Engineer: We have a nanobody and its target, a CheW-like domain-containing protein from unclassified Nitrospirota.

The target sequence, possibly one domain of the protein, is: MAESTFVQDAPAAEEASLGFCTFQIGGEFYGLDIVLVQEVIRSQKVFPVPTTPPYVLGVINLRGTIIPIVDIKRVLMQTPWRETPDTRLLILQQDQTLVGWAVDAVGDIAWLPVSRVEPFQTRRDEPGFKYVDRIGKVSEQTALALVDGPRLIADLRIRG

The starting nanobody is: QVQLVETGGGLVQAGGSLRLSCAASGNTSNIFAMGWYRQAPGKQRELVAAILNTGWKFYADSVQGRFTISRDNAKNAVYLQMNSLTPEDTAVYFCNAAVQAPGNSTILLSYWGQGTQVTVSS

Computed backbone of the complex, before any changes:
């Protein structure tokens, strides 16, 4: 059973909010704009494809559609991903591009007022940090690193 | 811009079932998600279940396996089937819709129903 990792207030009437699918990679919590998520599925056998970039684990056949699966841990943390029983595939769509991200776990949806989402820039040039462009303040003590999904999907599709 | 009307609350014995309904009217073409929150006396309103326009469903841990959310797109309605009820489920249940804002589809505006009381007696 999924367990909620965040406590959050209900949004006020007509409050402008952003929704995030929360997920874990390497023990760290991230958020992705929920509007990009088509579905979340349990891990399936991924069929490797020769000559793809190292971050492509392979493809799956989801109800007749061939979808590439990305090792998002390798992209964000430069550490090879390892499948576990909690592994989930986030099936994402940006325009005409369908892609799956393999993640360590999927949490609840975080609904945050726009005022709790702030730009994030790090002065360190660590490879994965360019894709975290915002921080979501879930509570006074808890913040969520927010992934620039459209940029990441576009960068990986171009190289793949 | 969206109006939500809940029905189906009431009094039920522990172990019983109820089915909540929520009908949406107004400008319903931009609804991204609909769902149910609940608020018990002295507590904050908490998410119970939600269904996205993609059909993807989410449940609070405390109701997983006992509650089922569903949608009827033809009627612009969502339902919450609540089984195996316990006194801890006693609350006012509110329907919510998250509507994509004009000009920026990643921004969602919340709309609420009036709430319907669910009381589970021991």

How does it sit?

Analyst: Every structure and outcome here is a computed prediction, not a measurement. Numbering runs sequentially along each chain, without an antibody scheme.

The binder's Phe32, in CDR1, rests against the target's Ile34 and Val35, both in a helix, and Trp111, in a strand. In CDR2, Leu52 meets target Ile34, Thr54 hydrogen-bonds to the backbone of target Gln38, Trp56 covers target Cys21, Ile34, Val37 and Val40, and Phe58 lies against target Ile109. CDR3 runs along the target's N-terminal stretch, with backbone hydrogen bonds from Leu108 to target Ser17 and from Ser110 to target Glu14. Framework residues Tyr37, Arg45 and Trp112 sit around target Ala10 to Ala13.

Engineer: The first step is A33S, in CDR1. What does it do?

Analyst: The predicted effect is positive, and this becomes the parent sequence, the best design so far, on which the next substitution is made. Serine adds a hydroxyl to a small side chain, but both alanine and serine only graze the target's Trp111. The contacts do not explain the gain.

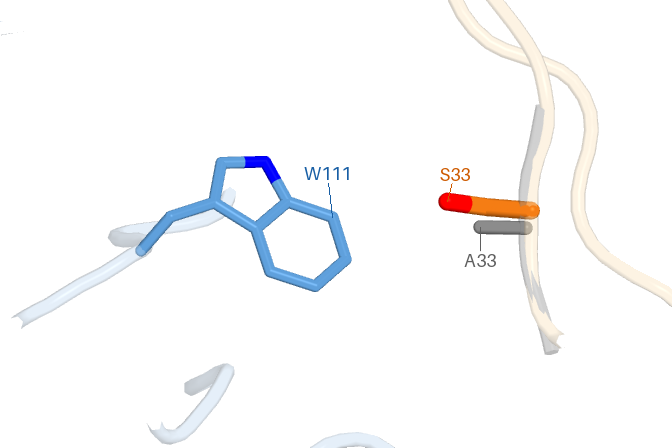
A33S beside the target's Trp111, with the old side chain in gray, the new one in orange and target residues in blue. Here and below, any dashes link polar atoms that lie close in one sampled model; only those that persist from model to model count as bonds in the text.

Engineer: What about A98K, in CDR3?

Analyst: It ranks better and joins A33S in the parent sequence. Alanine has no lasting contact with the target, whereas lysine reaches its Trp111. A lysine can lay its long hydrocarbon stem along an aromatic ring, which may be the benefit here. The binder's Leu52 also gains target Trp111 and its Trp56 gains target Val106, while Tyr37 lets go of target Ala10 and Pro11, and Phe58 of target Asp108.

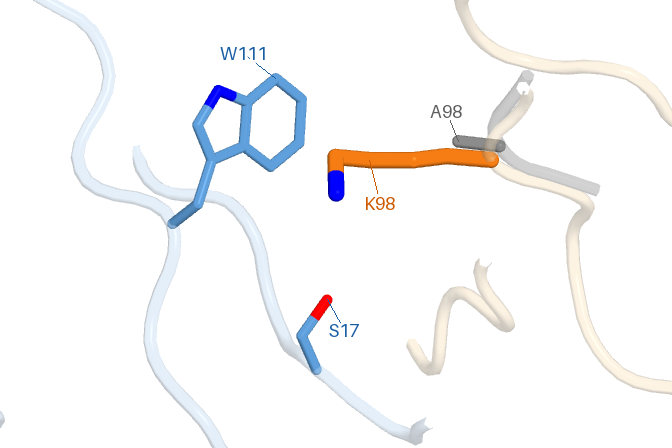
A98K with the target's Ser17 and Trp111.

Engineer: And F32R, back in CDR1?

Analyst: That ranks far worse, so Phe32 stays. Its ring lies against the target's Ile34, Val35 and Trp111, and arginine keeps no stable contact at all. A flexible, charged side chain is probably a poor match for this nonpolar patch. New contacts from the binder's Ser33 to target Trp111 and from its Thr106 to target Asp33 do not compensate.

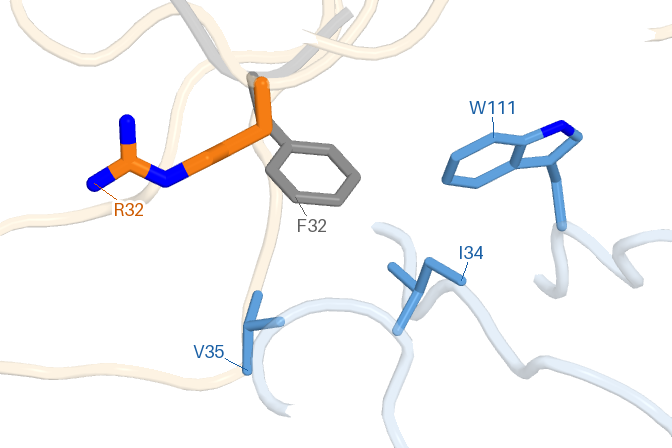
F32R with the target's Ile34, Val35 and Trp111.

Engineer: How does T106N fare in CDR3?

Analyst: The ranking hardly moves, and the parent sequence is unchanged. Threonine leans on the target's Val35, while the more polar asparagine only brushes it, along with target Ser17, Leu18 and Asp33. The binder's Trp56 also loses target Val106. Neither lost contact seems to count for much.

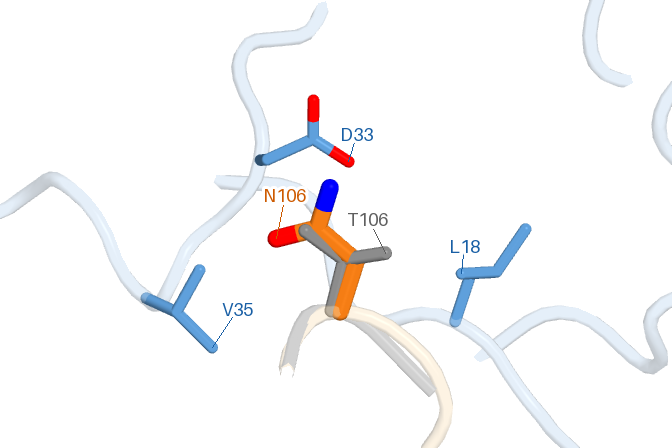
T106N with the target's Leu18, Asp33 and Val35.

Engineer: What happens with W56A, in CDR2?

Analyst: The predicted effect is negative, and the tryptophan is retained. Its broad ring spans the target's Cys21, Ile34, Val37, Val40 and Val106, whereas alanine merely skims target Gln38 and Glu39. The binder shifts, and its Phe32 and Leu52 both leave target Trp111. Its Tyr37 gains a hydrogen bond to that tryptophan, Thr54 gains one to the target Gln38 backbone, and Phe58 reaches target Ile34, but these apparently cannot replace so much nonpolar coverage.

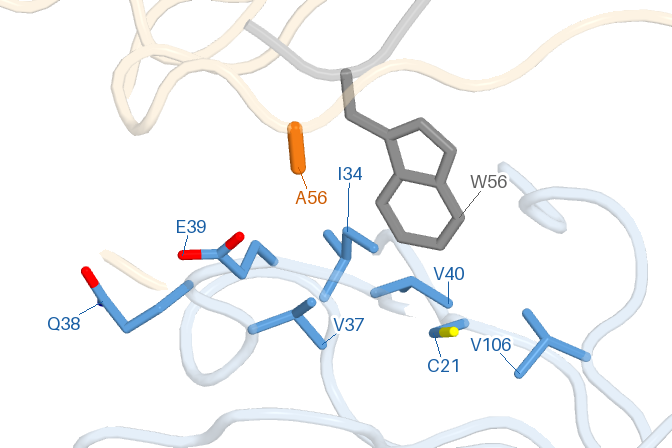
W56A with the target's Cys21, Ile34, Val37, Gln38, Glu39, Val40 and Val106.

Engineer: The next step is L108N, in CDR3.

Analyst: It ranks worse and is dropped. Asparagine keeps both the backbone hydrogen bond to the target's Ser17 and the contact with its Trp111, yet the binder settles differently. Leu52 loses target Trp111, Trp56 trades target Cys21 and Val106 for Glu39, and Thr54 and Phe58 gain contacts with target Gln38 and Asp108, respectively. One reading is that a polar amide suits the surface beside the target's tryptophan less well than a hydrocarbon does.

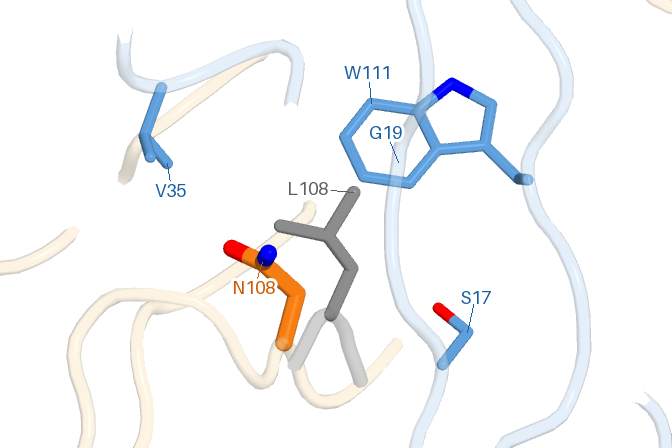
L108N with the target's Ser17, Gly19, Val35 and Trp111.

Engineer: What about L52V+Y111R, in CDR2 and CDR3?

Analyst: Together they have a negative predicted effect, so neither is kept. The binder's Leu52 touches target Ile34, Ile109 and Trp111, and the shorter valine holds only Trp111. The binder's Tyr111 has no consistent contact in this parent sequence, and arginine only grazes target Glu14 despite their opposite charges. Lost nonpolar contact could be the cost, but the substitutions cannot be judged separately.

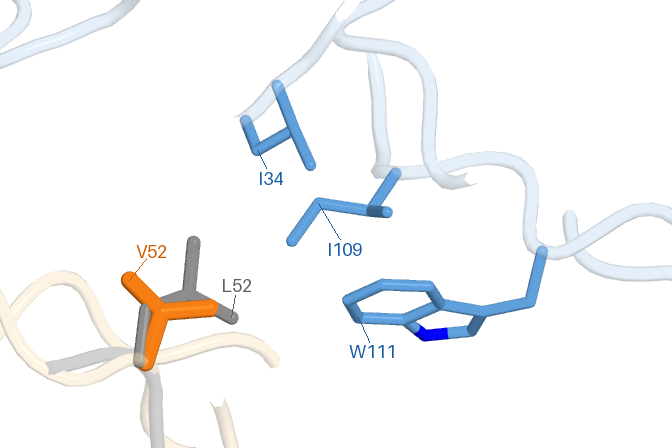
L52V with the target's Ile34, Ile109 and Trp111.

Engineer: And T54L, in CDR2?

Analyst: This ranks worse, so Thr54 remains. Both side chains rest against the target's Gln38, and the only contact lost is between the binder's Trp56 and target Val106. A small hydroxyl-bearing residue may suit the polar glutamine better than leucine does, though the contacts leave the reason unclear.

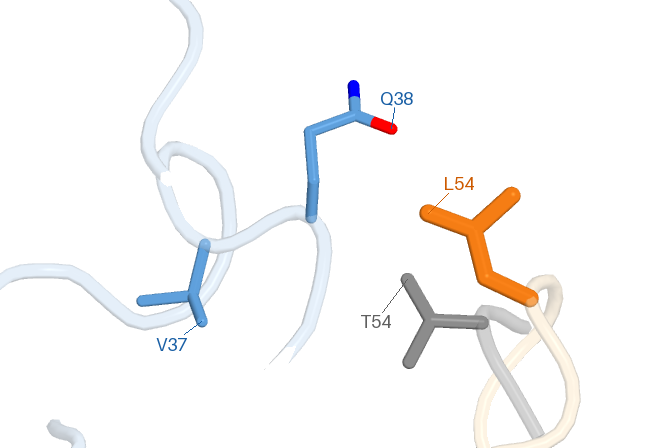
T54L with the target's Val37 and Gln38.

Engineer: How does F32D+L108I come out?

Analyst: The predicted effect is strongly negative, and the parent sequence stands. No reliable placement emerges for the binder, so there are no new contacts to read. Aspartate puts a charge where the binder's phenylalanine meets target Ile34, Val35 and Trp111, and isoleucine adds branching next to the backbone that pairs with target Ser17. F32R makes the charge a reasonable suspect, but either change could contribute.

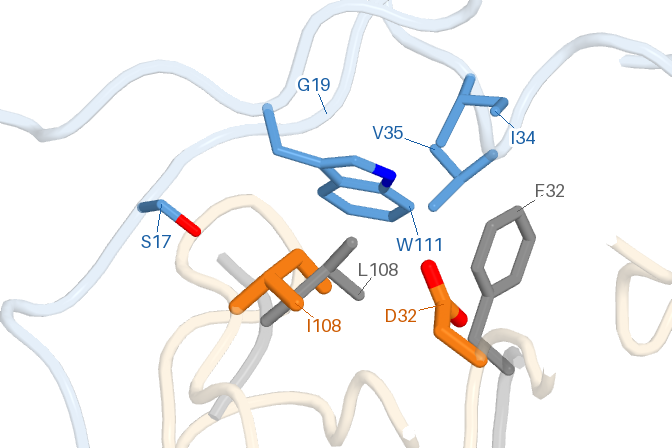
F32D+L108I with the target's Ser17, Gly19, Ile34, Val35 and Trp111.

Engineer: What does L52I do alone?

Analyst: It ranks about level with the parent sequence and is not adopted. Leucine's contacts with target Ile34, Ile109 and Trp111 give way to a light touch on target Ile34 and Val37, while the binder's Thr54 gains a hydrogen bond to the target Gln38 backbone. Leucine's exact fit therefore seems dispensable, at least when a nonpolar residue of the same size replaces it.

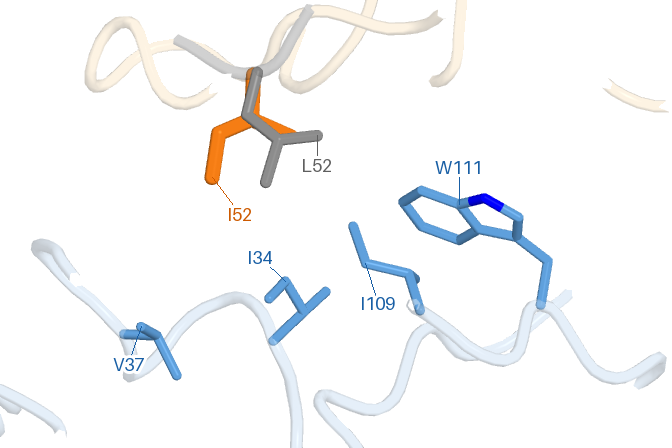
L52I with the target's Ile34, Val37, Ile109 and Trp111.

Engineer: Now T106N+L108F, both in CDR3.

Analyst: The pair ranks better, and both enter the parent sequence. The binder's Phe108 keeps the backbone pairing with target Ser17 and adds further hydrogen bonding to it. Where leucine's side chain meets only target Trp111, the ring also reaches Leu18, Ile34 and Val35, bridging the target's strands and helix. Asn106 again sits loosely, near target Ser17, Leu18 and Val35. Since T106N alone is neutral on the same background, phenylalanine probably supplies the gain.

CDR2 adjusts too. Thr54 hydrogen-bonds to the target Gln38 backbone, Phe58 regains target Asp108, Leu52 leaves target Trp111, and Trp56 exchanges target Cys21 and Val106 for Glu39. The same adjustments accompany L108N, so they are unlikely to explain either outcome.

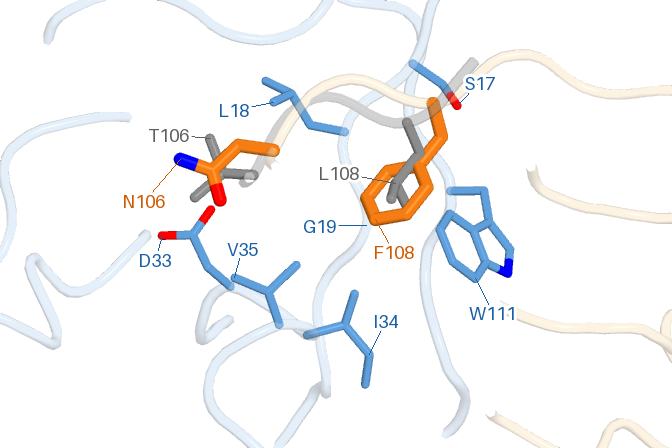
T106N+L108F with the target's Ser17, Leu18, Ile34, Val35 and Trp111.

Engineer: What comes of F32E+L52M?

Analyst: The predicted effect is negative, and both are set aside. Glutamate gives up the target's Ile34 and Val35 and scarcely reaches its Trp111. Methionine broadens contact from target Ile34 alone to include Ile109 and Trp111. The binder's Trp56 regains target Cys21, while its Phe108 loses target Leu18. A charge at binder position 32 is the likelier cause, although this step does not isolate it.

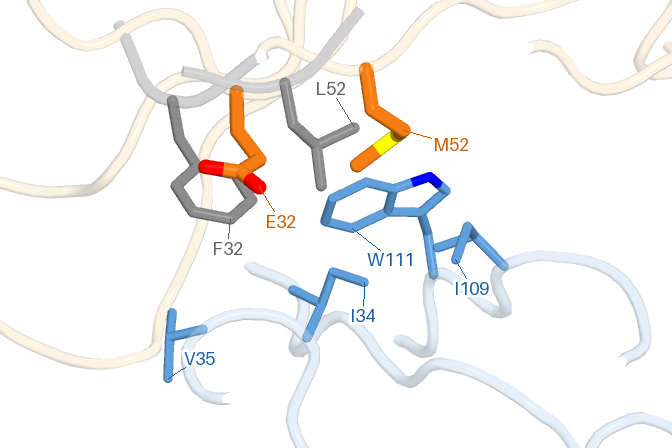
F32E+L52M with the target's Ile34, Val35, Ile109 and Trp111.

Engineer: And I107T, in CDR3?

Analyst: The predicted effect is neutral, and Ile107 stays. Isoleucine lies against the target's Leu18, while the smaller, more polar threonine only skims target Ala16, Ser17 and Leu18. The binder's Phe108 loses Leu18 as well, which suggests that side-chain contact with this leucine is secondary.

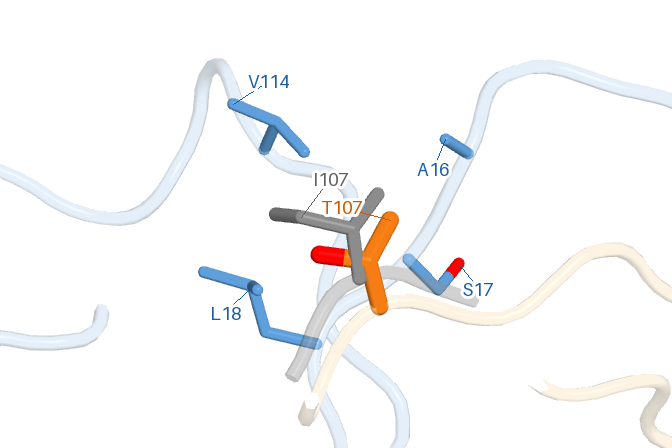
I107T with the target's Ala16, Ser17, Leu18 and Val114.

Engineer: What about S105P, in the same loop?

Analyst: It ranks much the same, so the serine is kept. Either residue makes only glancing contact with the target's Val35. Proline restricts the backbone, but this spot at the edge of the interface appears to accept that without benefit or cost.

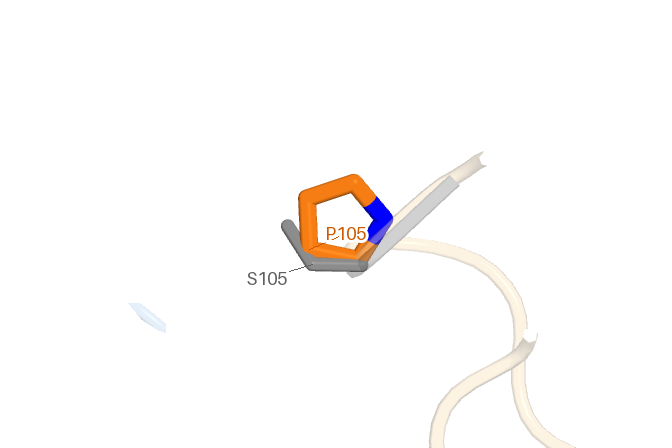
S105P, with no target residue near enough to be drawn.

Engineer: How does F108Y compare?

Analyst: Tyrosine ranks worse, leaving Phe108 in place. It preserves the backbone pairing with target Ser17 and the contacts with target Leu18, Ile34 and Trp111, but loses Val35 and the extra hydrogen bonding to Ser17. The binder's Thr54 also stops resting against target Gln38. The only chemical difference is a hydroxyl, which may be too polar or too bulky for this site.

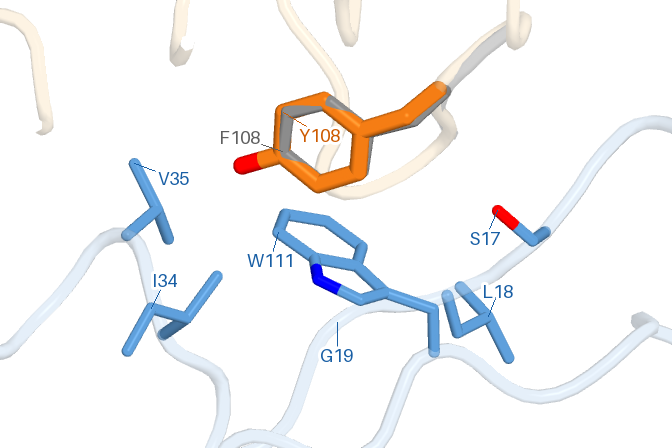
F108Y with the target's Ser17, Leu18, Ile34, Val35 and Trp111.

Engineer: And L52F+F108D?

Analyst: That ranks far worse and is discarded. The prediction cannot settle on how the binder sits. Aspartate replaces a ring lying among target Leu18, Ile34, Val35 and Trp111 with a short, charged group, while binder position 52 becomes bulkier beside target Ile34. Trouble from the aspartate would fit the asparagine and tyrosine results, but the blame cannot be divided.

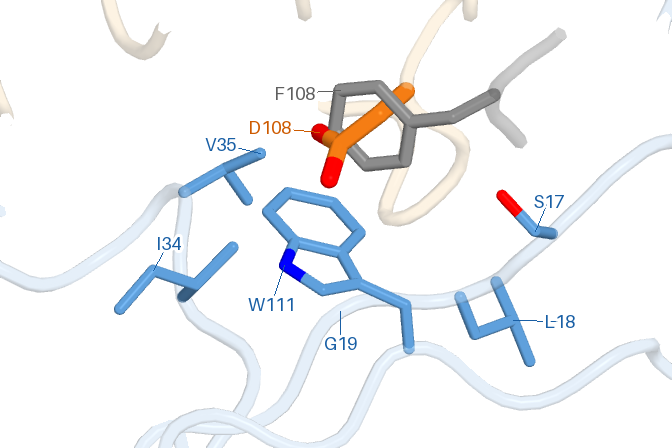
F108D with the target's Ser17, Leu18, Ile34, Val35 and Trp111.

Engineer: What does S110T do, in CDR3?

Analyst: There is no appreciable change in rank, and it is not carried forward. Serine's backbone hydrogen bond with the target's Glu14 gives way to simple contact between threonine and that residue, and the binder's Phe58 loses target Ile109. This end of the loop seems to tolerate some rearrangement.

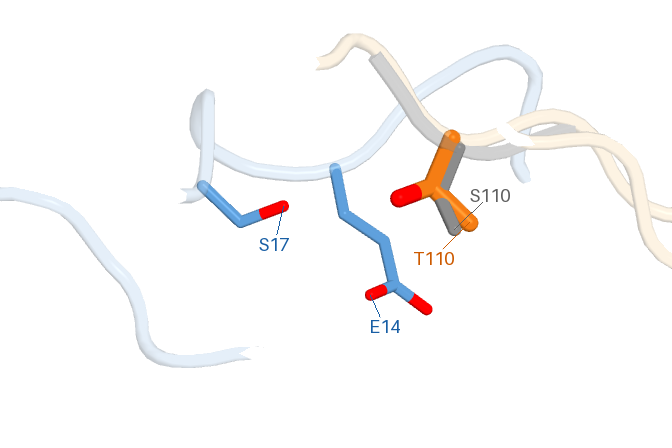
S110T with the target's Glu14 and Ser17.

Engineer: And F32L?

Analyst: The predicted effect is negative, so phenylalanine is retained. Leucine keeps the target's Ile34 but loses its Val35 and Trp111, and the binder's Phe108 loses target Leu18. The binder's Asn106 gains a hydrogen bond to the target Gly19 backbone and contacts with target Asp33 and Val35, without making up the difference. Being nonpolar is apparently not enough at position 32, where the ring's breadth seems to matter too.

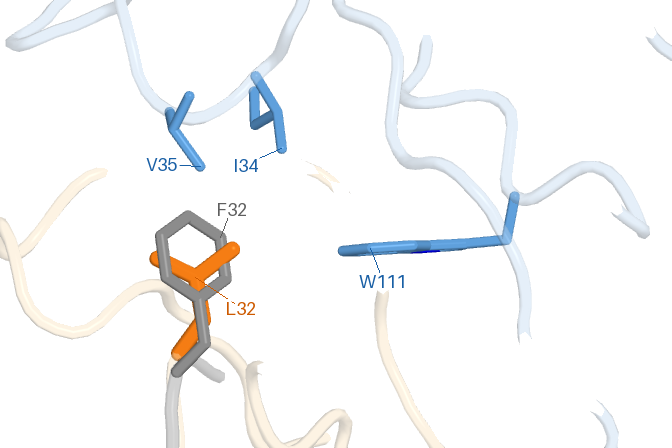
F32L with the target's Ile34, Val35 and Trp111.

Engineer: Which design comes out best overall?

Analyst: The one carrying A33S+A98K+T106N+L108F. It ranks far better than the start, and its interface is predicted with confidence.

Its sequence is: QVQLVETGGGLVQAGGSLRLSCAASGNTSNIFSMGWYRQAPGKQRELVAAILNTGWKFYADSVQGRFTISRDNAKNAVYLQMNSLTPEDTAVYFCNAKVQAPGNSNIFLSYWGQGTQVTVSS

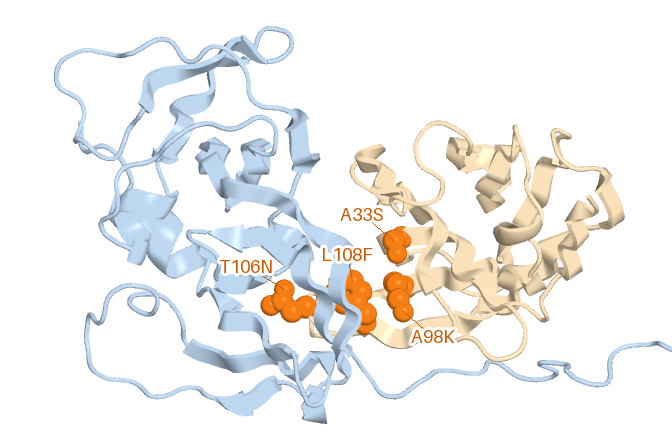
The whole final complex, with the target in pale blue, the binder in pale orange and the side chains that differ from the start as orange spheres.

Engineer: So what does this target want from a binder?

Analyst: The predictions favor broad nonpolar coverage of the target's Ile34, Val35 and Trp111, with phenylalanines at binder positions 32 and 108. They also favor Trp56 spread across target Ile34, Val37 and Val40, Lys98 against target Trp111, and Thr54 beside target Gln38. Backbone pairing with target Ser17 persists in the best design, but does not suffice without a suitable side chain at binder position 108. Ser33 is preferred to alanine for reasons the contacts do not reveal.

Binder position 52 accepts leucine or isoleucine, and positions 105, 106, 107 and 110 tolerate the changes tried. The predictions argue against charge or a smaller side chain at 32, polar groups at 108, even tyrosine's hydroxyl, leucine at 54, and cutting Trp56 down to alanine.